# Changing an antibody Fv against an Immunity protein 35 domain

How does an antibody grip a patch where greasy side chains sit beside charges and hydrogen-bonding groups? It has to cover the former without leaving the latter buried and unpaired. That is the problem posed by this site on an Immunity protein 35 domain-containing protein from Betaproteobacteria. All structures and outcomes here come from computation, not measurement.

Target: MTLDLSAAKRLALEYLAEQQAQPGGVPCAIVDSRVVEDNEGWYFAYQSVEFLTTGDINASLVGNWPVFVSRDGLRVGPRRPDKLR

Starting design: VH: DVQLQESGPSLVKPSQTLSLTCSVTGDSITSNSWSWIRKFPGNRLEYMGYVNKGGEAHYNPSLKSRISITRDTSKNQYYLDLNSVTTEDTATYYCANNSSIYWGQGTLVTVSA VL: DIVLTQSPATLSVTPGNSVSLSCRASQSVENLLHWYQQKSHESPRLLIKAASNLLSGIPSRFSGSGSGTDFTLSINSVETEDFGMYFCQQLLESPFTFGGGTKLEIK

Folding the sequences together gives this model.
């Protein structure tokens, strides 16, 4: 089974929701203009909701890898895109 | 109310280190992030970097080999050090808080032999 | 780096008329774009954050619009104190680059 972008994005959002529920987690959103796709799947860059709504540098996440979602949906988690590896 | 004031030399020789201080009143240096921004002759602004609440510095990649931003929580001050300056570093230097609502008055630093 | 191109470079206007200033980004910055005013011998003054949010204390004749790559600062019925430089800045990704500025001057 091969996902489309919408289904892959839903899996990425589920992953982020799990991370947000951890102690010290913050609400996050996908930066839609920075989604990258390759033959293995999609890379969903994300940032804190507070930073995306306010521009407050205090709220900015740094060093966070995109959420990767494989085309079959069986691999979901942080992964560096090939161009940056 | 929050106030920021830049201080330091107005003239620096090429190859030396430009060192500036920003003194903050009305807020704790540890409760915010604090930036350095400079304005070149000809009205070009450049974001240089910031130090966050935890004391970690983040720099413009174009300056990363030469720049250091640090703070002293006991004096409620933060600092800019820019190494190996050239005449192209002549600019007005501003300190500002993370939201860019509060800015210092700016200090002109001229790099000249 | 994200390049912000402001146009026009200079805008001459008679007080009482309305103007629009353009800022275009080389790639999407979502809505994370700030507008600043800088008058001679003063520090920059934040007018609008996140494309359209007018800061408290800024006159309501200022407004911002746009998202993605095309942004506009509008000044309805320009007043004499409005003359000076206007800059946009993106805050989506480091380095948080500025546009080259638009000079607003009396016609």
């Amino acid at each position: 089974m091969t996902l489309d972008l919408s289904a892959a994005k839903r899996l990425a959002l589920e992953y982020l929701a799990e991370q947000q529920a951890q102690p010290g987690g913050v609400p996050c959103a996908i930066v839609d203009s920075r989604v990258v796709e390759d033959n293995e799947g999609w890379y969903f860059a994300y940032q804190s909701v507070e930073f995306l709504t306010t521009g407050d540098i205090n709220a900015s996440l740094v060093g966070n890898w995109p959420v990767f979602v494989s085309r079959d949906g069986l691999r979901v988690g942080p992964r560096r895109p090939d161009k940056l590896r | 109310d929050v106030q920021l004031q830049e201080s330091g030399p107005s003239l620096v020789k090429p190859s030396q280190t430009l060192s500036l201080t920003c003194s903050v009143t009305g807020d704790s240096i540890t409760s915010n992030s604090w930036s350095w921004i400079r304005k070149f002759p000809g009205n070009r602004l450049e974001y240089m970097g910031y130090v966050n609440k935890g004391g970690e510095a983040h720099y413009n990649p174009s300056l990363k080999s030469r720049i250091s931003i640090t703070r002293d929580t006991s004096k409620n001050q933060y600092y800019l050090d820019l190494n190996s300056v050239t005449t192209e570093d002549t600019a007005t230097y501003y300190c500002a808080n993370n939201s860019s609502i509060y800015w210092g008055q700016g200090t002109l630093v001229t790099v000249s032999a | 780096d994200i390049v912000l191109t402001q146009s026009p470079a200079t805008l001459s206007v008679t007080p009482g008329n309305s103007v629009s200033l353009s800022c275009r980004a080389s790639q999407s910055v979502e809505n994370l774009l700030h507008w600043y005013q800088q008058k001679s011998h003063e520090s920059p003054r934040l007018l609008i954050k996140a494309a359209s949010n007018l800061l408290s204390g800024i006159p309501s004749r200022f407004s911002g619009s746009g998202s993605g790559t095309d942004f506009t600062l509008s000044i309805n019925s320009v007043e004499t104190e409005d003359f000076g430089m206007y800059f946009c800045q993106q805050l989506l990704e480091s380095p948080f680059t500025f546009g080259g500025g638009t000079k607003l001057e009396i016609k």

Binder residues are marked VH or VL. Numbering is sequential along each chain and follows no antibody scheme.

## VH Y50→G and VL L91→A

VH Y50 rests against target I57, while VL L91 grazes target F51, G55 and I57. What happens when both shrink?

The trial is predicted to be very harmful, and no reliable complex emerges. Lost hydrophobic cover around target I57 is a plausible cause.

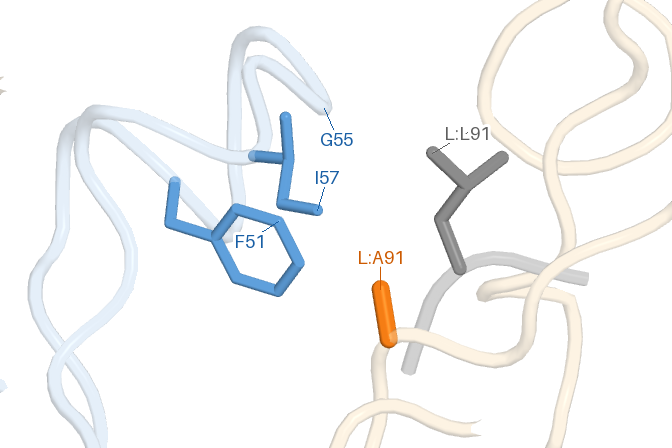
VL L91→A is shown with the old side chain gray, the new one orange, and target F51, G55 and I57 blue. Throughout, dashed lines are the polar contacts of just the one model drawn; the text counts only contacts that most of the models share.

## VH N32→K, VH K53→R and VL S94→F

VH N32 hydrogen-bonds to target N58, VH K53 lies against it, and VL S94 has no lasting contact. How do larger replacements fare?

The variant is a far poorer predicted binder. Its placement is uncertain, so contacts cannot show which change matters.

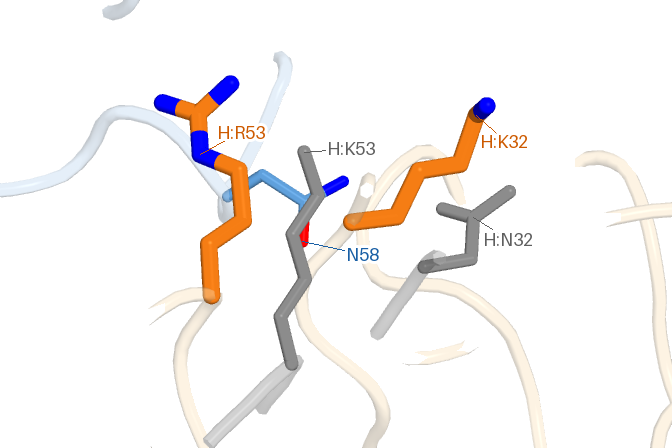
VH K53→R and VH N32→K appear with target N58.

## VH N98→T and VL E30→T

VH N98 hydrogen-bonds to target D56 and touches target I57 and N58. VL E30 touches target V31 and hydrogen-bonds to target S33. Can threonine stand in for both?

The predicted effect is strongly negative, with no dependable binding mode. Threonine's short, branched side chain may fit poorly at either position.

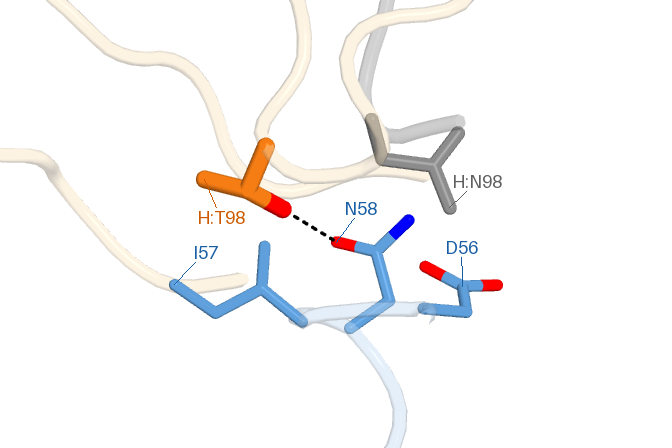
VH N98→T is drawn with target D56, I57 and N58.

## VH N98→S, VL N31→I, VL L92→S and VL F96→M

VH N98 meets target D56 through N58, VL N31 brushes target L52, and VL L92 and F96 cover target V31 and I57, respectively. What if all four change?

By the model, this variant is much less likely to bind, and its position is unresolved. Losing the leucine and aromatic ring may loosen hydrophobic packing.

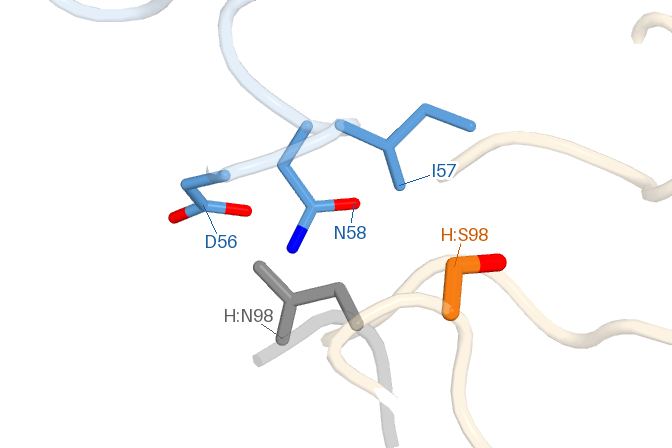
VH N98→S appears with target D56, I57 and N58.

## VH N32→M, VH Y50→H, VL S28→Y and VL E30→T

VH N32, the VL S28 backbone and VL E30 hydrogen-bond to target N58, R34 and S33, respectively, and VH Y50 touches target I57. What does replacing them do?

The combination is predicted to be highly deleterious and yields no convincing complex. Disturbing several hydrogen bonds at once could be responsible.

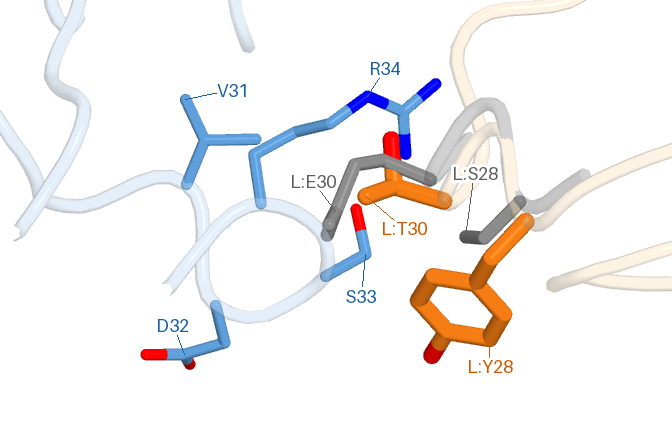
VL E30→T and VL S28→Y are overlaid on the earlier pose, with target V31 through R34.

## VH N32→Y, VL L32→W and VL L91→M

VH N32 hydrogen-bonds to target N58, VL L32 nestles against target F51 and L52, and VL L91 skims target F51, G55 and I57. Is there room for more bulk?

The predicted effect is sharply negative, and the model cannot place the variant reliably. The new rings may crowd the interface.

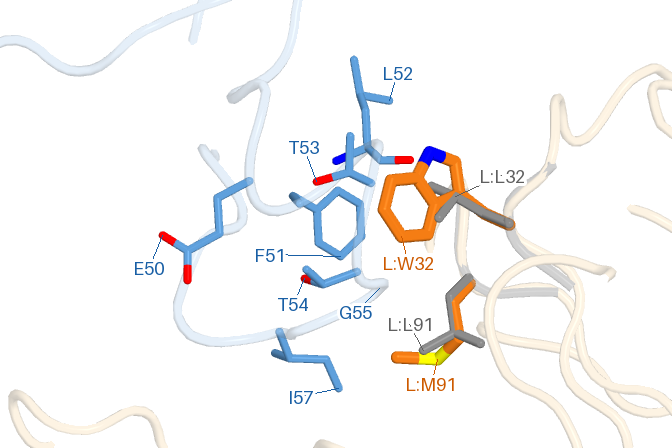
VL L32→W and VL L91→M are overlaid on the earlier pose, with target residues including F51, L52 and I57.

## VH N98→W, VL S28→H, VL E30→I and VL K49→S

VH N98, the VL S28 backbone and VL E30 hydrogen-bond to target D56, R34 and S33, respectively. Framework residue VL K49 grazes target T54. How does a less polar set perform?

It makes a much poorer predicted binder with no trustworthy orientation. Tryptophan may be too large here, and isoleucine's side chain cannot hydrogen-bond.

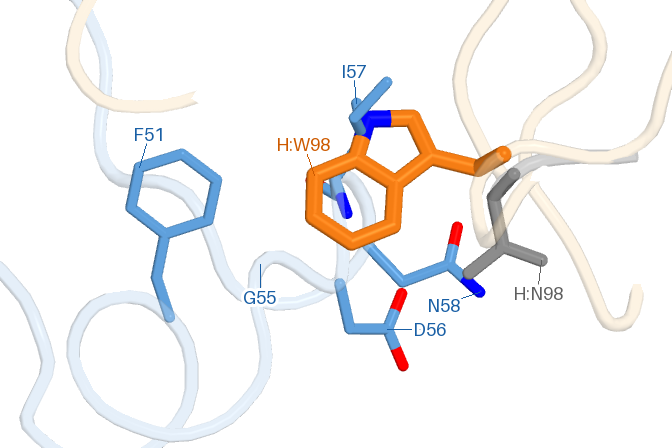
VH N98→W is overlaid on the earlier pose, with target F51 and G55 through N58.

## VH S31→I, VH N32→D, VH N98→G and VL E30→D

VH S31 has no stable contact, while VH N32, VH N98 and VL E30 hydrogen-bond to target N58, D56 and S33, respectively. What follows from changing them together?

The trial is predicted to be neutral and is not carried forward. VH I31 makes no lasting contact, and VH G98 only brushes target D56 and I57. VH D32 and VL D30 retain hydrogen bonds to target N58 and S33, respectively, which may explain the tolerance.

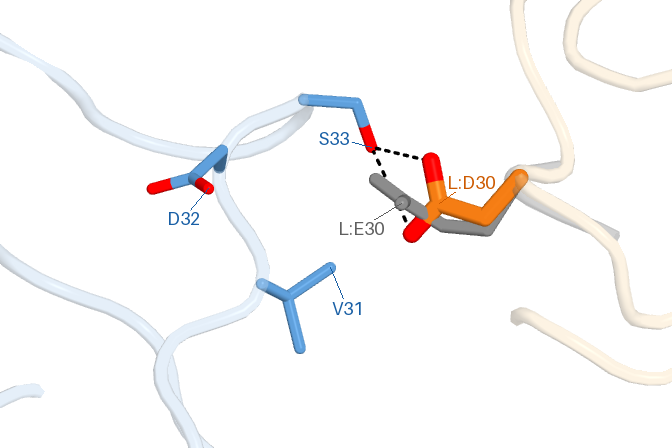
VL E30→D is shown with target V31, D32 and S33.

## VH Y50→D, VH N98→R and VL Q27→S

VH Y50 and N98 both touch target I57, and VL Q27 hydrogen-bonds to target R34. What do two new charges and a serine bring?

They are predicted to be very harmful, leaving no well-defined complex. Burying charge beside hydrophobic target I57 is probably costly.

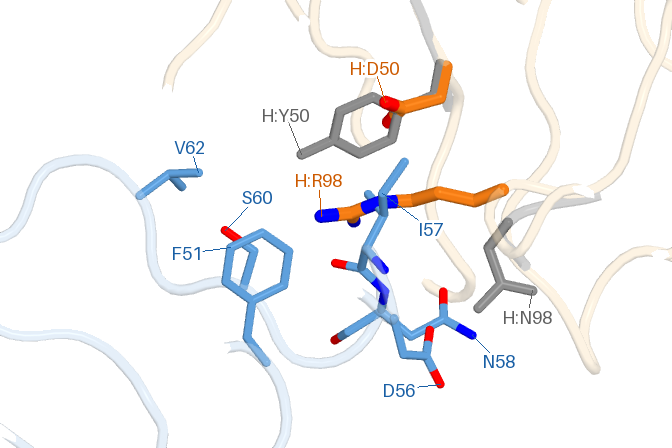
VH N98→R and VH Y50→D are overlaid on the earlier pose, with target residues including D56, I57 and N58.

## VH I29→V, VH N52→D, VH E56→I and VH H58→Y

Of these four residues, only VH H58 consistently touches the target, at V62. Does changing them matter?

The set is predicted to be harmless but no improvement, so the start remains the best design so far. VH Y58 still covers target V62 and the others gain no steady contact, which likely explains the similar result.

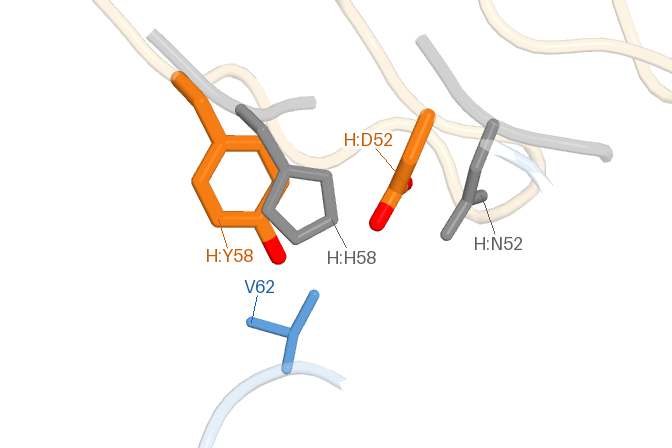
VH H58→Y and VH N52→D are drawn with target V62.

## VH S33→G, VL L32→Q and VL E93→P

VH S33 hydrogen-bonds to target N58, VL L32 covers target F51 and L52, and VL E93 forms a salt bridge with target R34. How do their replacements do?

The variant is far less likely to bind, by the model, and lacks a reliable placement. Giving up a charge pair, a hydroxyl and a hydrophobic side chain could each contribute.

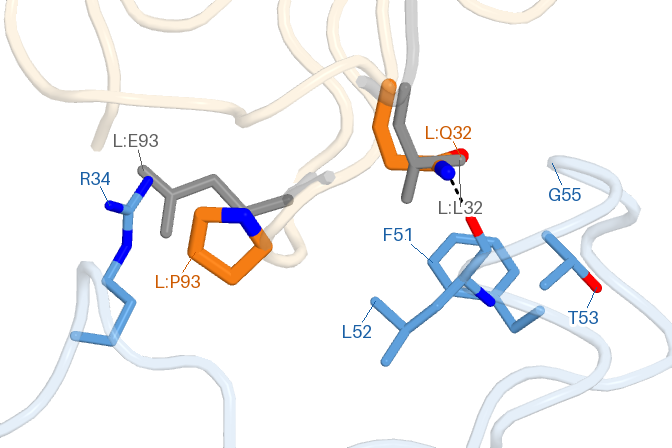
VL L32→Q and VL E93→P appear with target residues including R34, F51 and L52.

## VH S33→R, VH N52→D and VH N98→S

VH S33 hydrogen-bonds to target N58, VH N52 has no steady target partner, and VH N98 meets target D56 through N58. What comes of changing this trio?

The trial is predicted to be strongly beneficial, and all three changes enter the best design so far. VH R33 lies along target I57 and N58 and hydrogen-bonds to target S60 and the backbones of target I57 and S60. VH S98 keeps the old contacts and adds a backbone-to-backbone hydrogen bond with target I57. VH S99 now touches target D56, although VH H58 loosens from target V62.

Arginine's reach and multiple donors probably suit the target backbone, while the smaller serine may allow a closer approach. Neither change is tested alone.

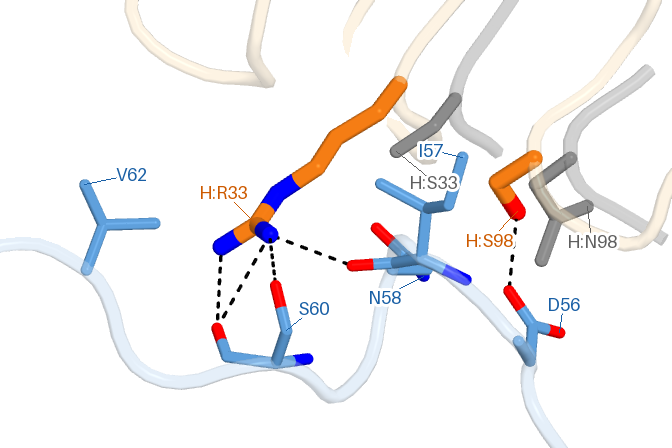
VH N98→S and VH S33→R are shown with target D56, I57, N58, S60 and V62.

## VH K53→R and VH H58→Y

VH K53 now only grazes target N58, as VH H58 does target V62. What do arginine and tyrosine make of these positions?

The predicted effect is positive, and both changes are kept. VH R53 hydrogen-bonds to the side chain and backbone of target N58, VH Y58 settles against target V62, and the VH R33 backbone gains a hydrogen bond to target N58. The longer side chains may close small gaps.

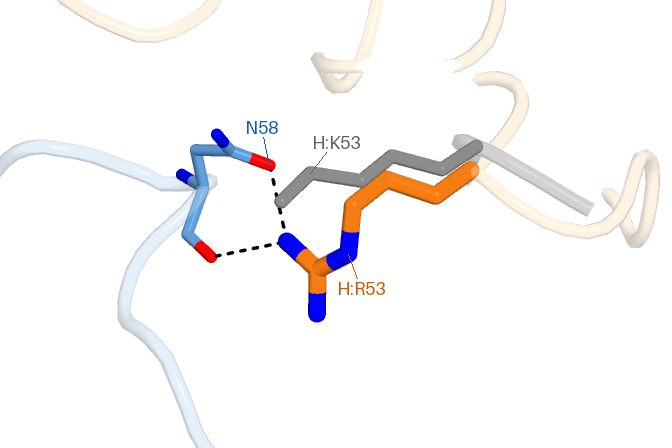
VH K53→R is drawn with target N58.

## VH N32→K and VL L55→V

In the best design so far, VH N32 just brushes target N58, and VL L55 has no lasting contact. What happens when these two change?

The result is a far poorer predicted binder and is dropped. VH K32 still only brushes target N58, and VL V55 gains no contact. Elsewhere, VH S31 loses a backbone hydrogen bond to target N58, and VH S99 loses its packing against target D56. The loops may have shifted, but the contacts do not reveal which change is responsible.

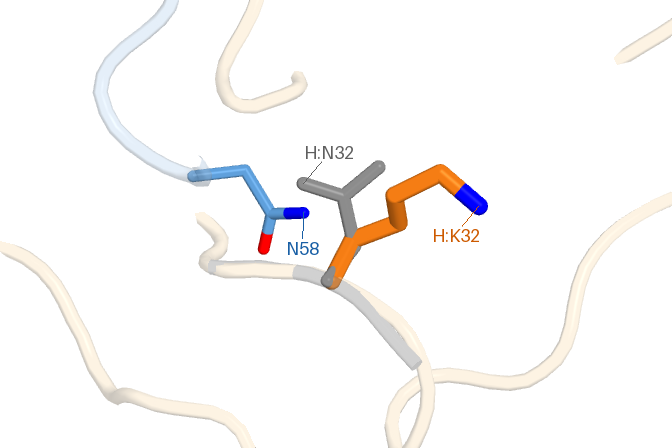
VH N32→K is shown with target N58.

## VH T30→S, VH N32→K, VH G54→D and VL N31→K

VH N32 lightly touches target N58, and the other three have no steady contact. How does VH N32→K fare in this company?

The set is predicted to be helpful and is kept. VH K32 now rests against target N58, and VH R33 gains a hydrogen bond to that residue's backbone. The other three new residues make no lasting contact. VH S31 again loses its hydrogen bond, and VL Q27 stops packing against target R34.

The lysine's effect evidently depends on the accompanying changes, though the contacts do not fully explain the gain.

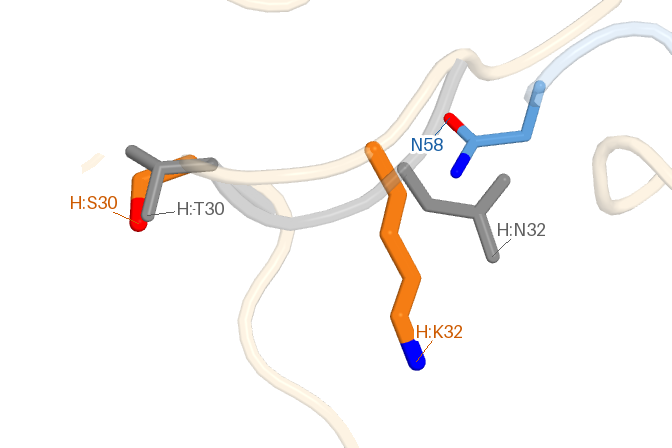
VH N32→K and VH T30→S appear with target N58.

## The changes carried forward

Which design is best overall? The last variant, a far better predicted binder than the start, carries VH T30→S, N32→K, S33→R, N52→D, K53→R, G54→D, H58→Y and N98→S, plus VL N31→K.

Final design: VH: DVQLQESGPSLVKPSQTLSLTCSVTGDSISSKRWSWIRKFPGNRLEYMGYVDRDGEAYYNPSLKSRISITRDTSKNQYYLDLNSVTTEDTATYYCANSSSIYWGQGTLVTVSA VL: DIVLTQSPATLSVTPGNSVSLSCRASQSVEKLLHWYQQKSHESPRLLIKAASNLLSGIPSRFSGSGSGTDFTLSINSVETEDFGMYFCQQLLESPFTFGGGTKLEIK

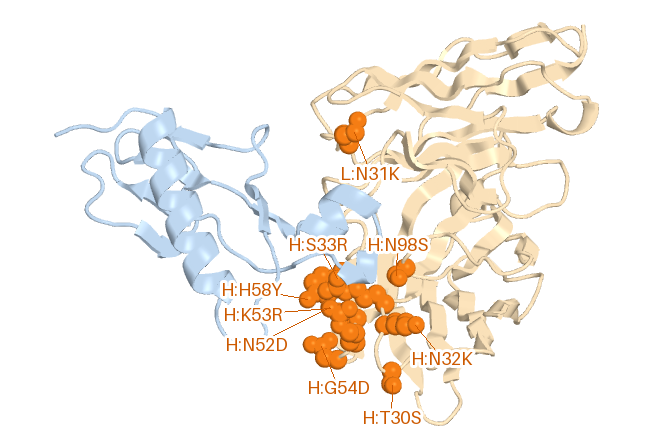
The final complex shows the target in pale blue, the binder in pale orange, and side chains that differ from the start as orange spheres.

## What does this target want from a binder?

The predictions favor hydrogen bonds along target D56 through S60, especially to the backbone. Arginines at VH 33 and 53 supply long donors, with a small serine at VH 98. They also favor hydrophobic cover: VH Y47, VH Y50, VL L91 and VL F96 around target I57, VL L32 on target F51 and L52, VL L92 on target V31, and VH Y58 on target V62. Acidic side chains at VL 30 and 93 suit target S33 and R34, respectively.

The predictions disfavor combinations that strip this cover, remove those acids, or put threonine, tryptophan or arginine at VH 98. Every trial makes several changes, so each single-position preference remains an inference.